The binder covered a patch of target surface made mainly of one helix and the loop after it, with exposed hydrophobic side chains lying among charged ones. The target was a Micromonosporaceae protein of the haloacid dehalogenase superfamily (subfamily IA, variant 3), or possibly one domain of it.

Target sequence: MNATIVPPDGTGFDALIFDWDGTLVDSTEVCFRALSDSLADSGVFLDPDWYWPRQAIASPDLLRSWEQEFGTLPESIDKIIHRCRRYVIEAAPLLQVIEPIASIARLANGRGQEVAIGSNASSDVVVAGLQATGLDAVVDKVATWSDVATGRGKPAPDIFLLAAQMMGADRGRCLVYEDSEAGINAALQAGMTVCDVASGVVRQPAEAR

Starting design, a 67-residue minibinder: MKKVNFKKLKEVFGDEKKSSKLLYLLMEPDKSKLEEFSEEELEELLDYLDEKYPGFKEYYKRKKKEQ

Folding the sequences together gives this model.
Amino acid sequence: MNATIVPPDGTGFDALIFDWDGTLVDSTEVCFRALSDSLADSGVFLDPDWYWPRQAIASPDLLRSWEQEFGTLPESIDKIIHRCRRYVIEAAPLLQVIEPIASIARLANGRGQEVAIGSNASSDVVVAGLQATGLDAVVDKVATWSDVATGRGKPAPDIFLLAAQMMGADRGRCLVYEDSEAGINAALQAGMTVCDVASGVVRQPAEAR
Amino acid sequence: MKKVNFKKLKEVFGDEKKSSKLLYLLMEPDKSKLEEFSEEELEELLDYLDEKYPGFKEYYKRKKKEQ
């Protein structure tokens, strides 16, 4: 099943930085199940036929959209989202490893290249996912939303700069693997080369122009 | 009003105390486990779940028609 272009294996770089959701793991089932379980604790059925077309919407906006269509939720959106995060951790065994990308990380680690994660997810979510997938054997350096100043997640470069620092790597020698516009922009702002994993397209940071 | 046989639910699906787990199991049902229930028993279960989770019974019927 070879449906997409294979991303480059990173052999020309000193260090590789991987996004988590949508790059190393497919978390779509985990996210649905966690939100569904959190809403069910409030007595609310999250209709899958309503949810799946809207899965790309961030949870606060998704739940506001739900309220506009179906009425006020019985608990605050903040409480539902907080509980949902705990359920994401519990559902980590359902994560599906994205094997073409994970294989790049494993081979890089085996070659002695530095490998790190840079994610907008919280530290506890990423750590639970690493343990559940066995990728903790490959990646021990993790830079997350939890590790940077408030508001400095992607598309700000801070998470990727921190990952490079953890690896002792020059930003110009890092390759980032990303699936999102925000993450691609963060890598470019960090002065790093980035591969869009969906297309296989590699982008280099702009030089002073 | 409540006619759901919770002992049978426990035997077929395991611990039913977590209502959200039972809801999820019926969203992706194991056909062999559903055959343990008569049509009347299943209707009673759907009524019970719909009382706790309004809209679930209509979702279930819609998905049944699609199969």

All structures and binding changes described here came from a computational model, with no laboratory measurement. Each mutant was made from the incumbent, the best design up to that point, and compared with it. Mutations always refer to the binder.

## K52R+R62Y

Lys52, in the binder's fourth helix, grazed target Gly43, while Arg62, in the fifth, formed salt bridges with target Asp47 and Asp49. The mutant was predicted to bind far worse than the starting design. The model could not place it reliably. Tyrosine has no positive charge to offer the aspartates, a plausible cause, though this pair did not separate the two mutations.

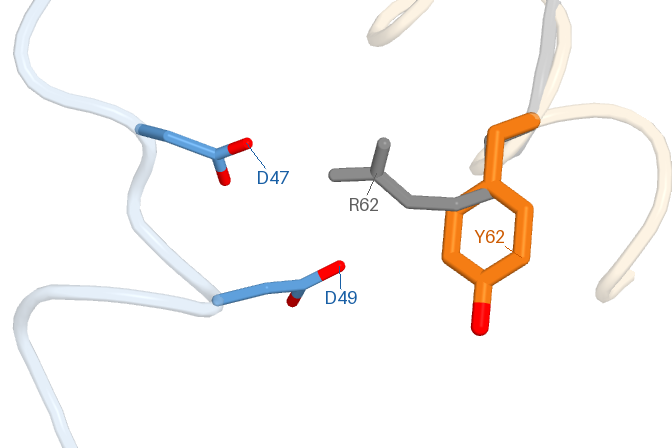
R62Y near target Asp47 and Asp49, overlaid on the incumbent's pose, with the old side chain gray, the new one orange and target residues blue. Each close-up shows one of several predicted models, with close polar atoms joined by dashes; the description keeps to bonds found in a majority of the models.

## P54A+Y59M

The binder's loop residue Pro54 brushed target Gly43 and Phe45. Tyr59, in the fifth helix, lay against target Phe45, Asp47 and Pro48. By the model, this mutant was much less likely to bind. Its pose was uncertain, and either a looser loop or the missing aromatic ring could have been responsible.

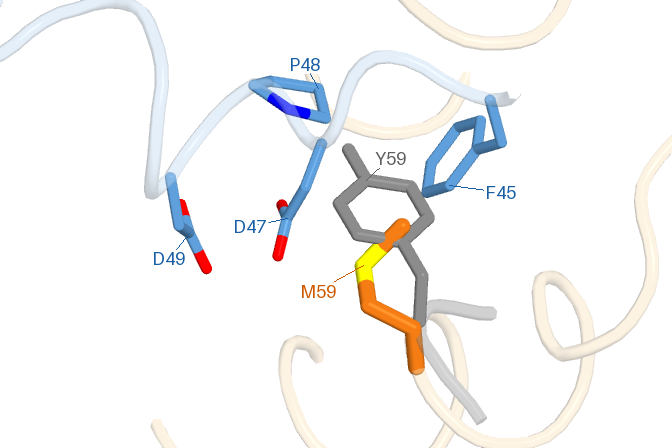
Y59M with target Phe45, Asp47, Pro48 and Asp49.

## R62Y

This time Arg62, the partner of target Asp47 and Asp49, was replaced alone. Predicted binding was again far worse, and no dependable pose emerged. The mutation was therefore damaging without K52R, probably because a neutral ring cannot pair with two carboxylates as arginine can.

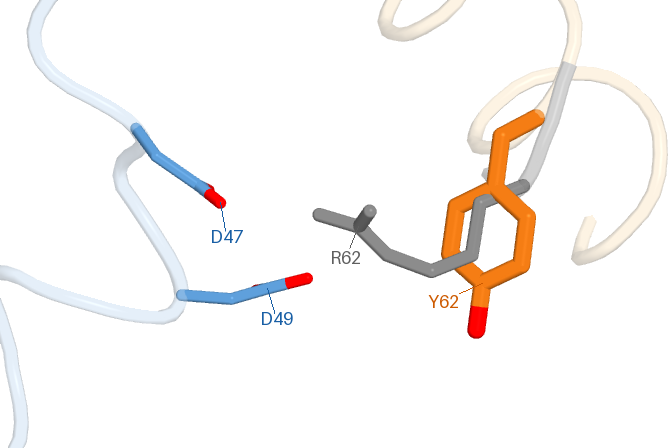
R62Y beside target Asp47 and Asp49.

## S20W+R62K

Ser20, in the binder's second helix, lightly touched target Ala40 and Asp41, and Arg62 bridged the two loop aspartates. The pair was predicted to bind much worse, with no settled position on the target. Lysine kept the charge but lacked arginine's broad hydrogen-bonding head, and tryptophan may have crowded the target helix. Neither explanation was tested alone.

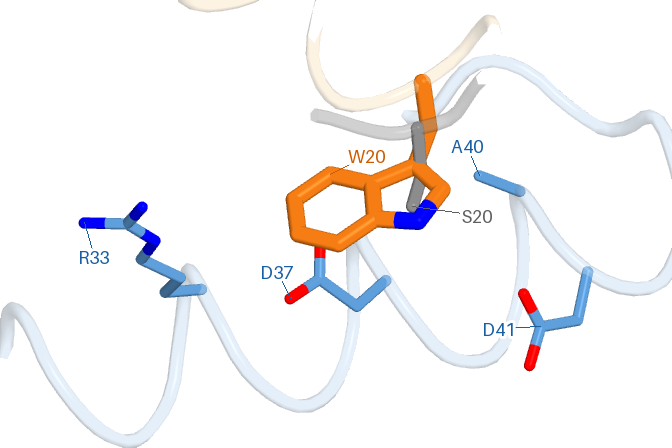
S20W overlaid on the incumbent's pose, with target Arg33, Asp37, Ala40 and Asp41.

## Y24A+K52Q+G55E+R62K

Tyr24, in the second helix, rested on target Arg33. Lys52 and the loop residue Gly55 skimmed target Gly43 and Phe45 respectively, and Arg62 held its salt bridges. The model rated the mutant far less likely to bind and gave it no reliable pose. Lost packing, a new acid near an acidic loop and the shorter lysine were all possible causes.

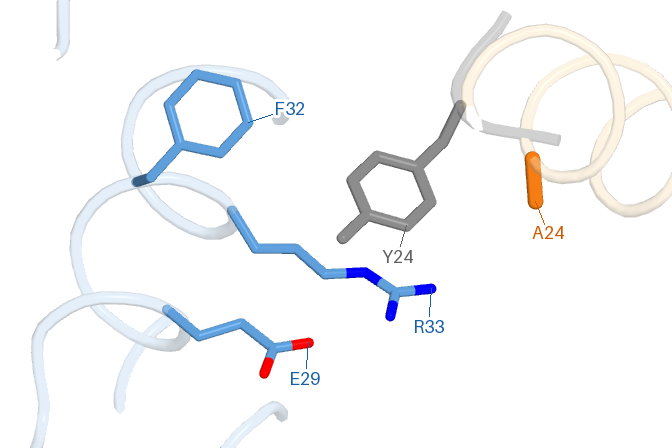
Y24A overlaid on the incumbent's pose, with target Glu29, Phe32 and Arg33.

## L23A

Leu23 reached from the second helix to target Phe45. With alanine there, the design was predicted to bind far worse. No trustworthy complex was obtained. Trimming the leucine likely removed hydrophobic cover from Phe45, and may also have loosened the binder's own packing.

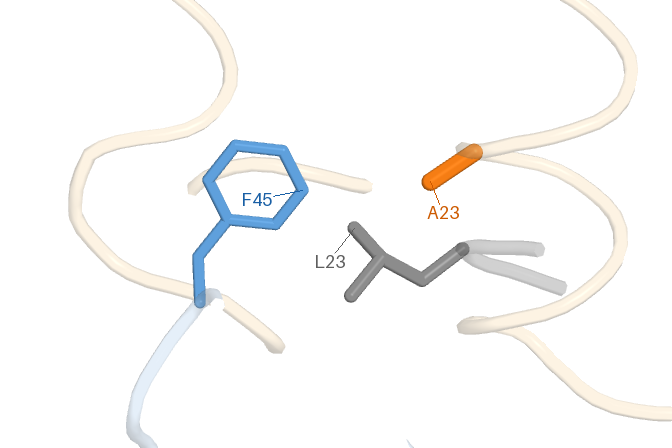
L23A next to target Phe45.

## K17L+S20F+Y24A+M27G

The loop residue Lys17 had no lasting target contact. Along the second helix, Ser20 grazed target Ala40 and Asp41, Tyr24 met Arg33, and Met27 lay on Phe45 and Pro48. This combination was less likely to bind, by the model, and its placement was unresolved. Two packing side chains had been cut back, and glycine tends to weaken helices, but no single mutation could be blamed.

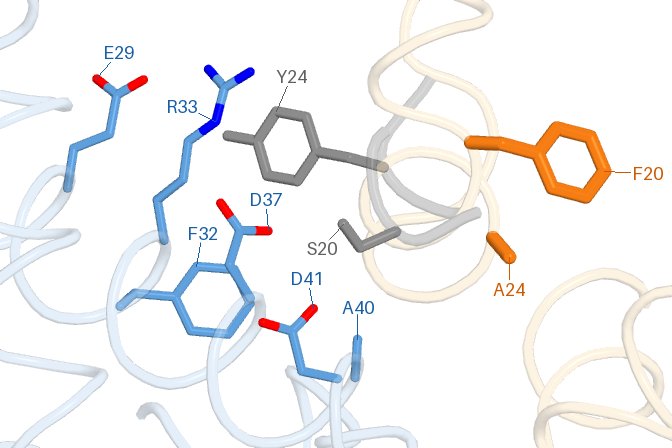
S20F and Y24A overlaid on the incumbent's pose, with target Phe32, Arg33, Asp37, Ala40 and Asp41.

## Y24I

Isoleucine replaced the tyrosine that leaned on target Arg33. Predicted binding was essentially unchanged, so the starting design remained the incumbent. Ile24 sat against target Ser36 instead. Binder Ser20 and Met27 gained packing on target Ala40 and Phe32 respectively, and Tyr53 gained a hydrogen bond to the Ala40 backbone, while Tyr59 lost touch with Asp47. These shifts apparently balanced out.

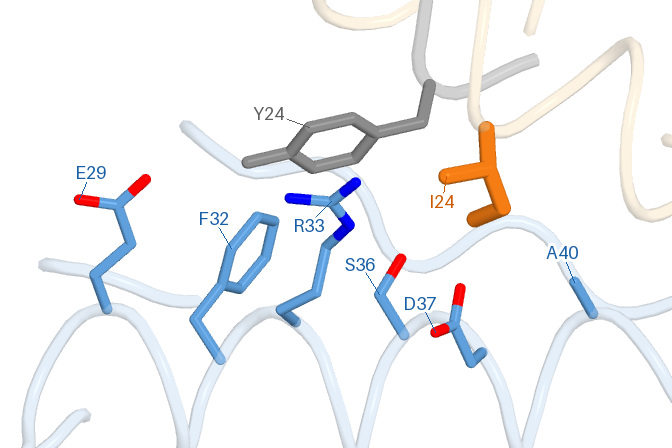
Y24I among target Phe32, Arg33, Ser36 and Ala40.

## Y53W

Tyr53, in the loop before the binder's fifth helix, lay over target Ala40 and Gly43. The mutant was predicted to bind better and became the incumbent. Trp53 kept both contacts, reached target Val44 and hydrogen-bonded to the backbone of Ala40. The small target residues here leave backbone exposed, which likely suited a broad ring carrying an NH donor.

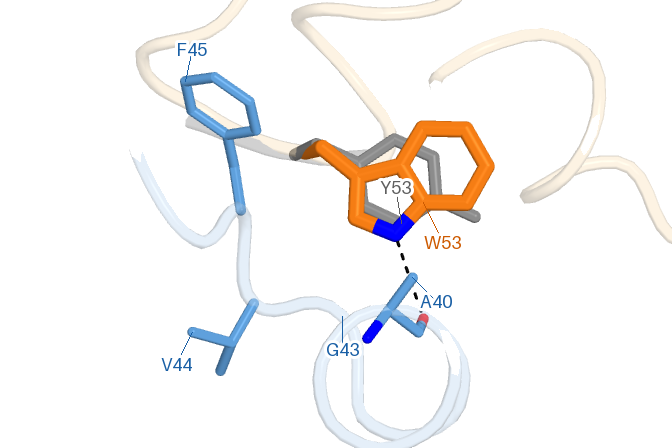
Y53W with target Ala40, Gly43, Val44 and Phe45.

## G55V

Gly55, in the same binder loop, made only slight contact with target Phe45. Valine made the design far less likely to bind than the Y53W incumbent, by the model. The pose was no longer well defined. A branched side chain may not have fitted, or the turn may have needed backbone angles that favor glycine.

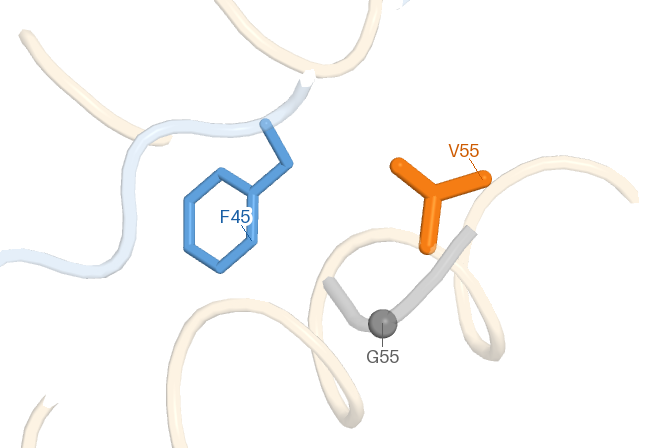
G55V overlaid on the incumbent's pose, near target Phe45.

## K63A

Lys63, in the fifth helix, formed a salt bridge with target Asp49. The alanine mutant was predicted to bind worse. Ala63 had no steady partner, and binder Met27 also lost its contact with target Phe45. This suggested that the second positive charge at the acidic loop helped seat the binder.

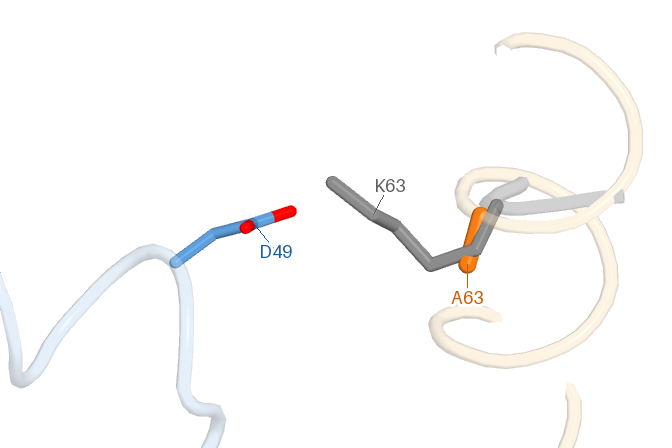
K63A opposite target Asp49.

## Y59M

In the incumbent, Tyr59 covered target Phe45 and Pro48. Changed to methionine on its own, it gave a mutant predicted to bind far worse. The model found no convincing arrangement. Methionine is hydrophobic but flexible, and probably could not stand in for a flat ring against phenylalanine and proline.

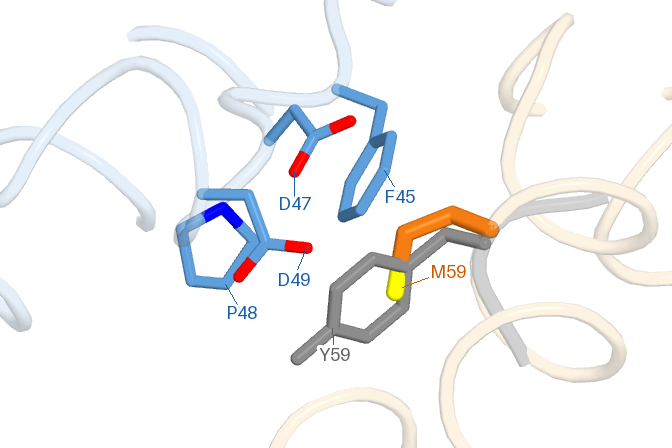
Y59M overlaid on the incumbent's pose, with target Phe45, Asp47, Pro48 and Asp49.

## Y59V

Valine was next to replace the ring lying on target Phe45 and Pro48. By the model, binding was much less likely, and the pose was uncertain. Valine's short side chain presumably could not span both residues, and it is also a poor helix former.

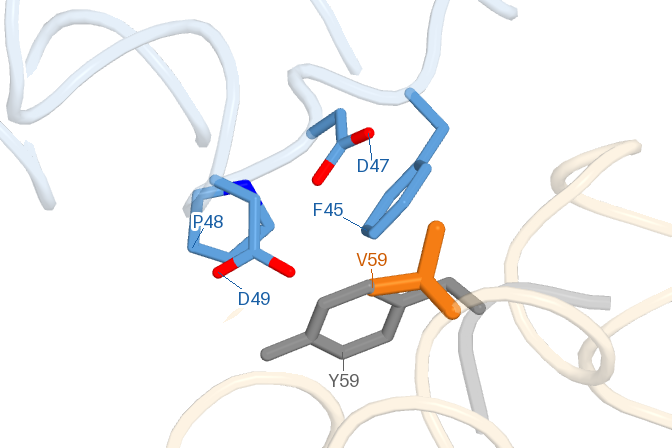
Y59V with target Phe45, Asp47, Pro48 and Asp49.

## Y59N

The same tyrosine, packed against target Phe45 and Pro48, was changed to the small, polar asparagine. This mutant too was predicted to bind far worse and could not be placed with confidence. All three replacements lacked an aromatic ring, the simplest explanation for their shared result.

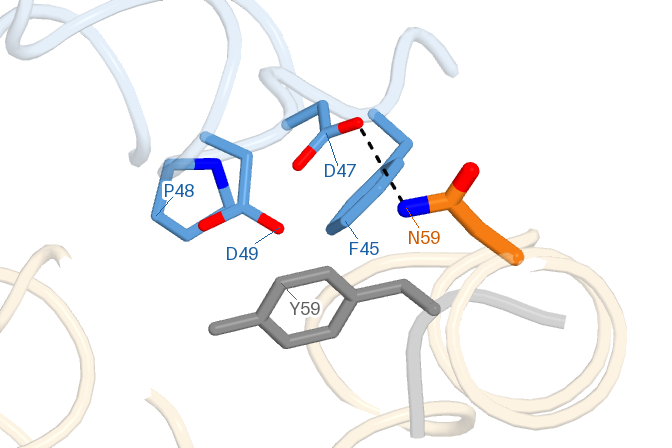
Y59N with target Phe45, Asp47, Pro48 and Asp49.

## K21F

Lys21, in the second helix, sat close to the like charge of target Arg33. With phenylalanine there, the design was less likely to bind, by the model. It had no reliable pose. The old contact did not explain this, since removing a repulsion would be expected to help, but a hydrophobic ring may have suited this charged surface poorly.

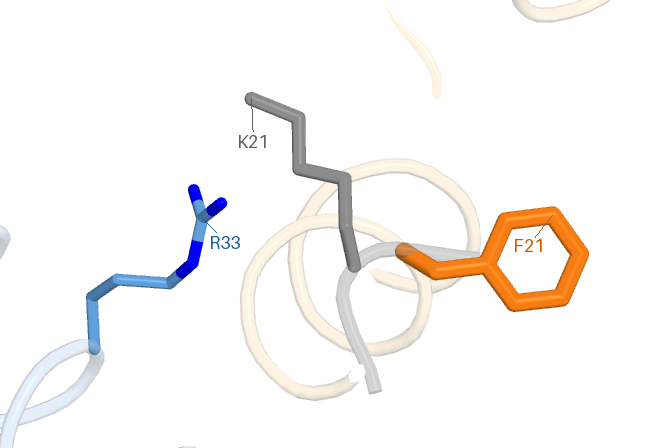
K21F overlaid on the incumbent's pose, near target Arg33.

## Y24W+F56V

In the incumbent, Tyr24 packed on target Arg33 and hydrogen-bonded to Glu29, while Phe56, in the fifth helix, touched target Phe45. The double mutant was predicted to bind better and took over as incumbent, carrying Y53W with it. Trp24 spread across target Phe32, Arg33 and Ser36 and made a hydrogen bond to Asp37, and Val56 still reached Phe45. Wider coverage of the target helix was a plausible reason, although neither mutation was tried separately.

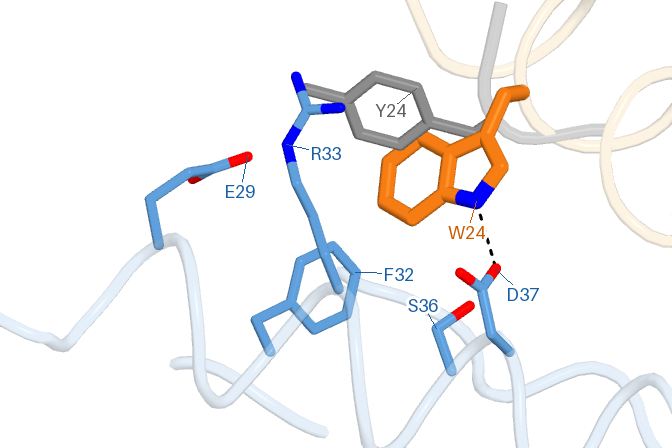
Y24W with target Glu29, Phe32, Arg33, Ser36 and Asp37.

## E11K+E16P+M27I+L42I

Met27 now touched target Pro48. Glu11 in the first helix, Glu16 in a loop and Leu42 in the fourth helix had no steady target contacts. The model found the mutant more likely to bind, and all four mutations were carried forward.

Ile27 settled against target Phe32 and Phe45, while the other three positions stayed out of contact. Binder Lys18 gained a salt bridge to target Asp41 and a hydrogen bond to Tyr87, and Lys21 paired with Asp37, which Ser20 no longer touched. Better hydrophobic fit, a stiffer loop and a more positive charge could each have contributed.

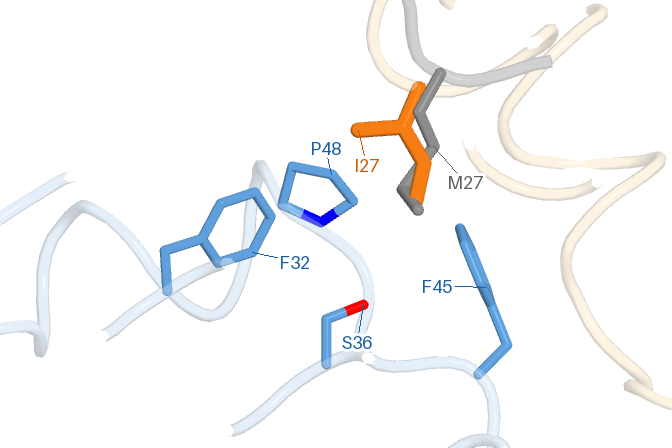
M27I with target Phe32, Ser36, Phe45 and Pro48.

## W53Y

This mutation restored tyrosine where Trp53 covered target Ala40, Gly43 and Val44 and bonded to the Ala40 backbone. The mutant was predicted to bind worse, so tryptophan stayed. Tyr53 kept the packing on Ala40 and Gly43 but lost Val44 and the hydrogen bond, and a new contact between binder Ser20 and target Ala40 evidently did not compensate. The advantage of tryptophan thus held in two backgrounds.

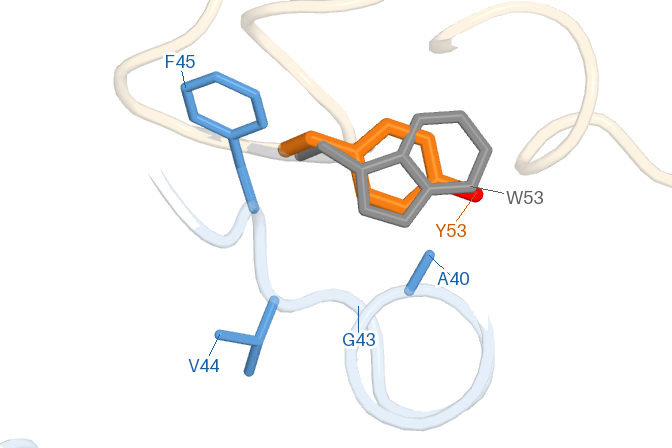
W53Y with target Ala40, Gly43, Val44 and Phe45.

## The best design and what the target favored

The best design carried E11K+E16P+Y24W+M27I+L42I+Y53W+F56V. It was predicted to bind far better than the starting design, with a confidently modelled interface.

Final sequence: MKKVNFKKLKKVFGDPKKSSKLLWLLIEPDKSKLEEFSEEEIEELLDYLDEKWPGVKEYYKRKKKEQ

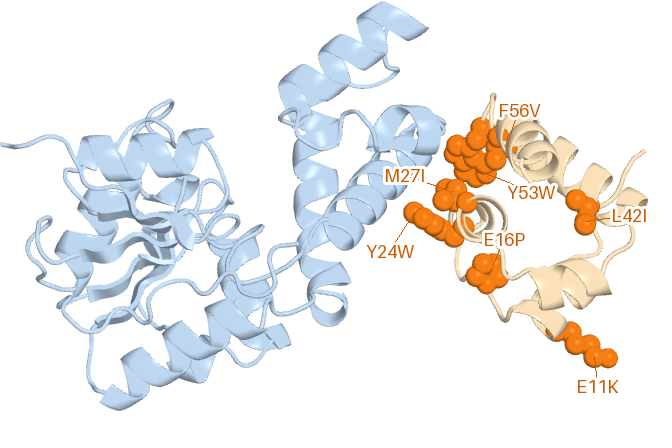
The whole final complex, with the target pale blue, the binder pale orange and the side chains that differ from the start as orange spheres.

The predictions favored a hydrophobic center around target Phe45, covered by binder Ile27, Val56 and Tyr59. Position 59 appeared to need its aromatic ring, whereas valine sufficed at 56 alongside Trp24. Tryptophan at 53 had the clearest support, spanning target Ala40, Gly43 and Val44 and donating a backbone hydrogen bond. Tryptophan at 24 fitted the target helix from Phe32 to Asp37, though its benefit was seen only together with F56V.

Around that center, the predictions favored positive charges facing the target's acids: binder Arg62 for Asp47 and Asp49, Lys63 for Asp49, Lys21 for Asp37 and Lys18 for Asp41. Binder Glu28 paired with target Arg33. Two like-charge approaches remained untested, binder Glu28 near target Glu29 and binder Glu66 near target Asp49.

The changes to avoid, by the model, were cutting Leu23 back to alanine, putting a branched side chain at Gly55, losing the ring at 59 and replacing the positive charge at 21, 62 or 63 with a neutral residue.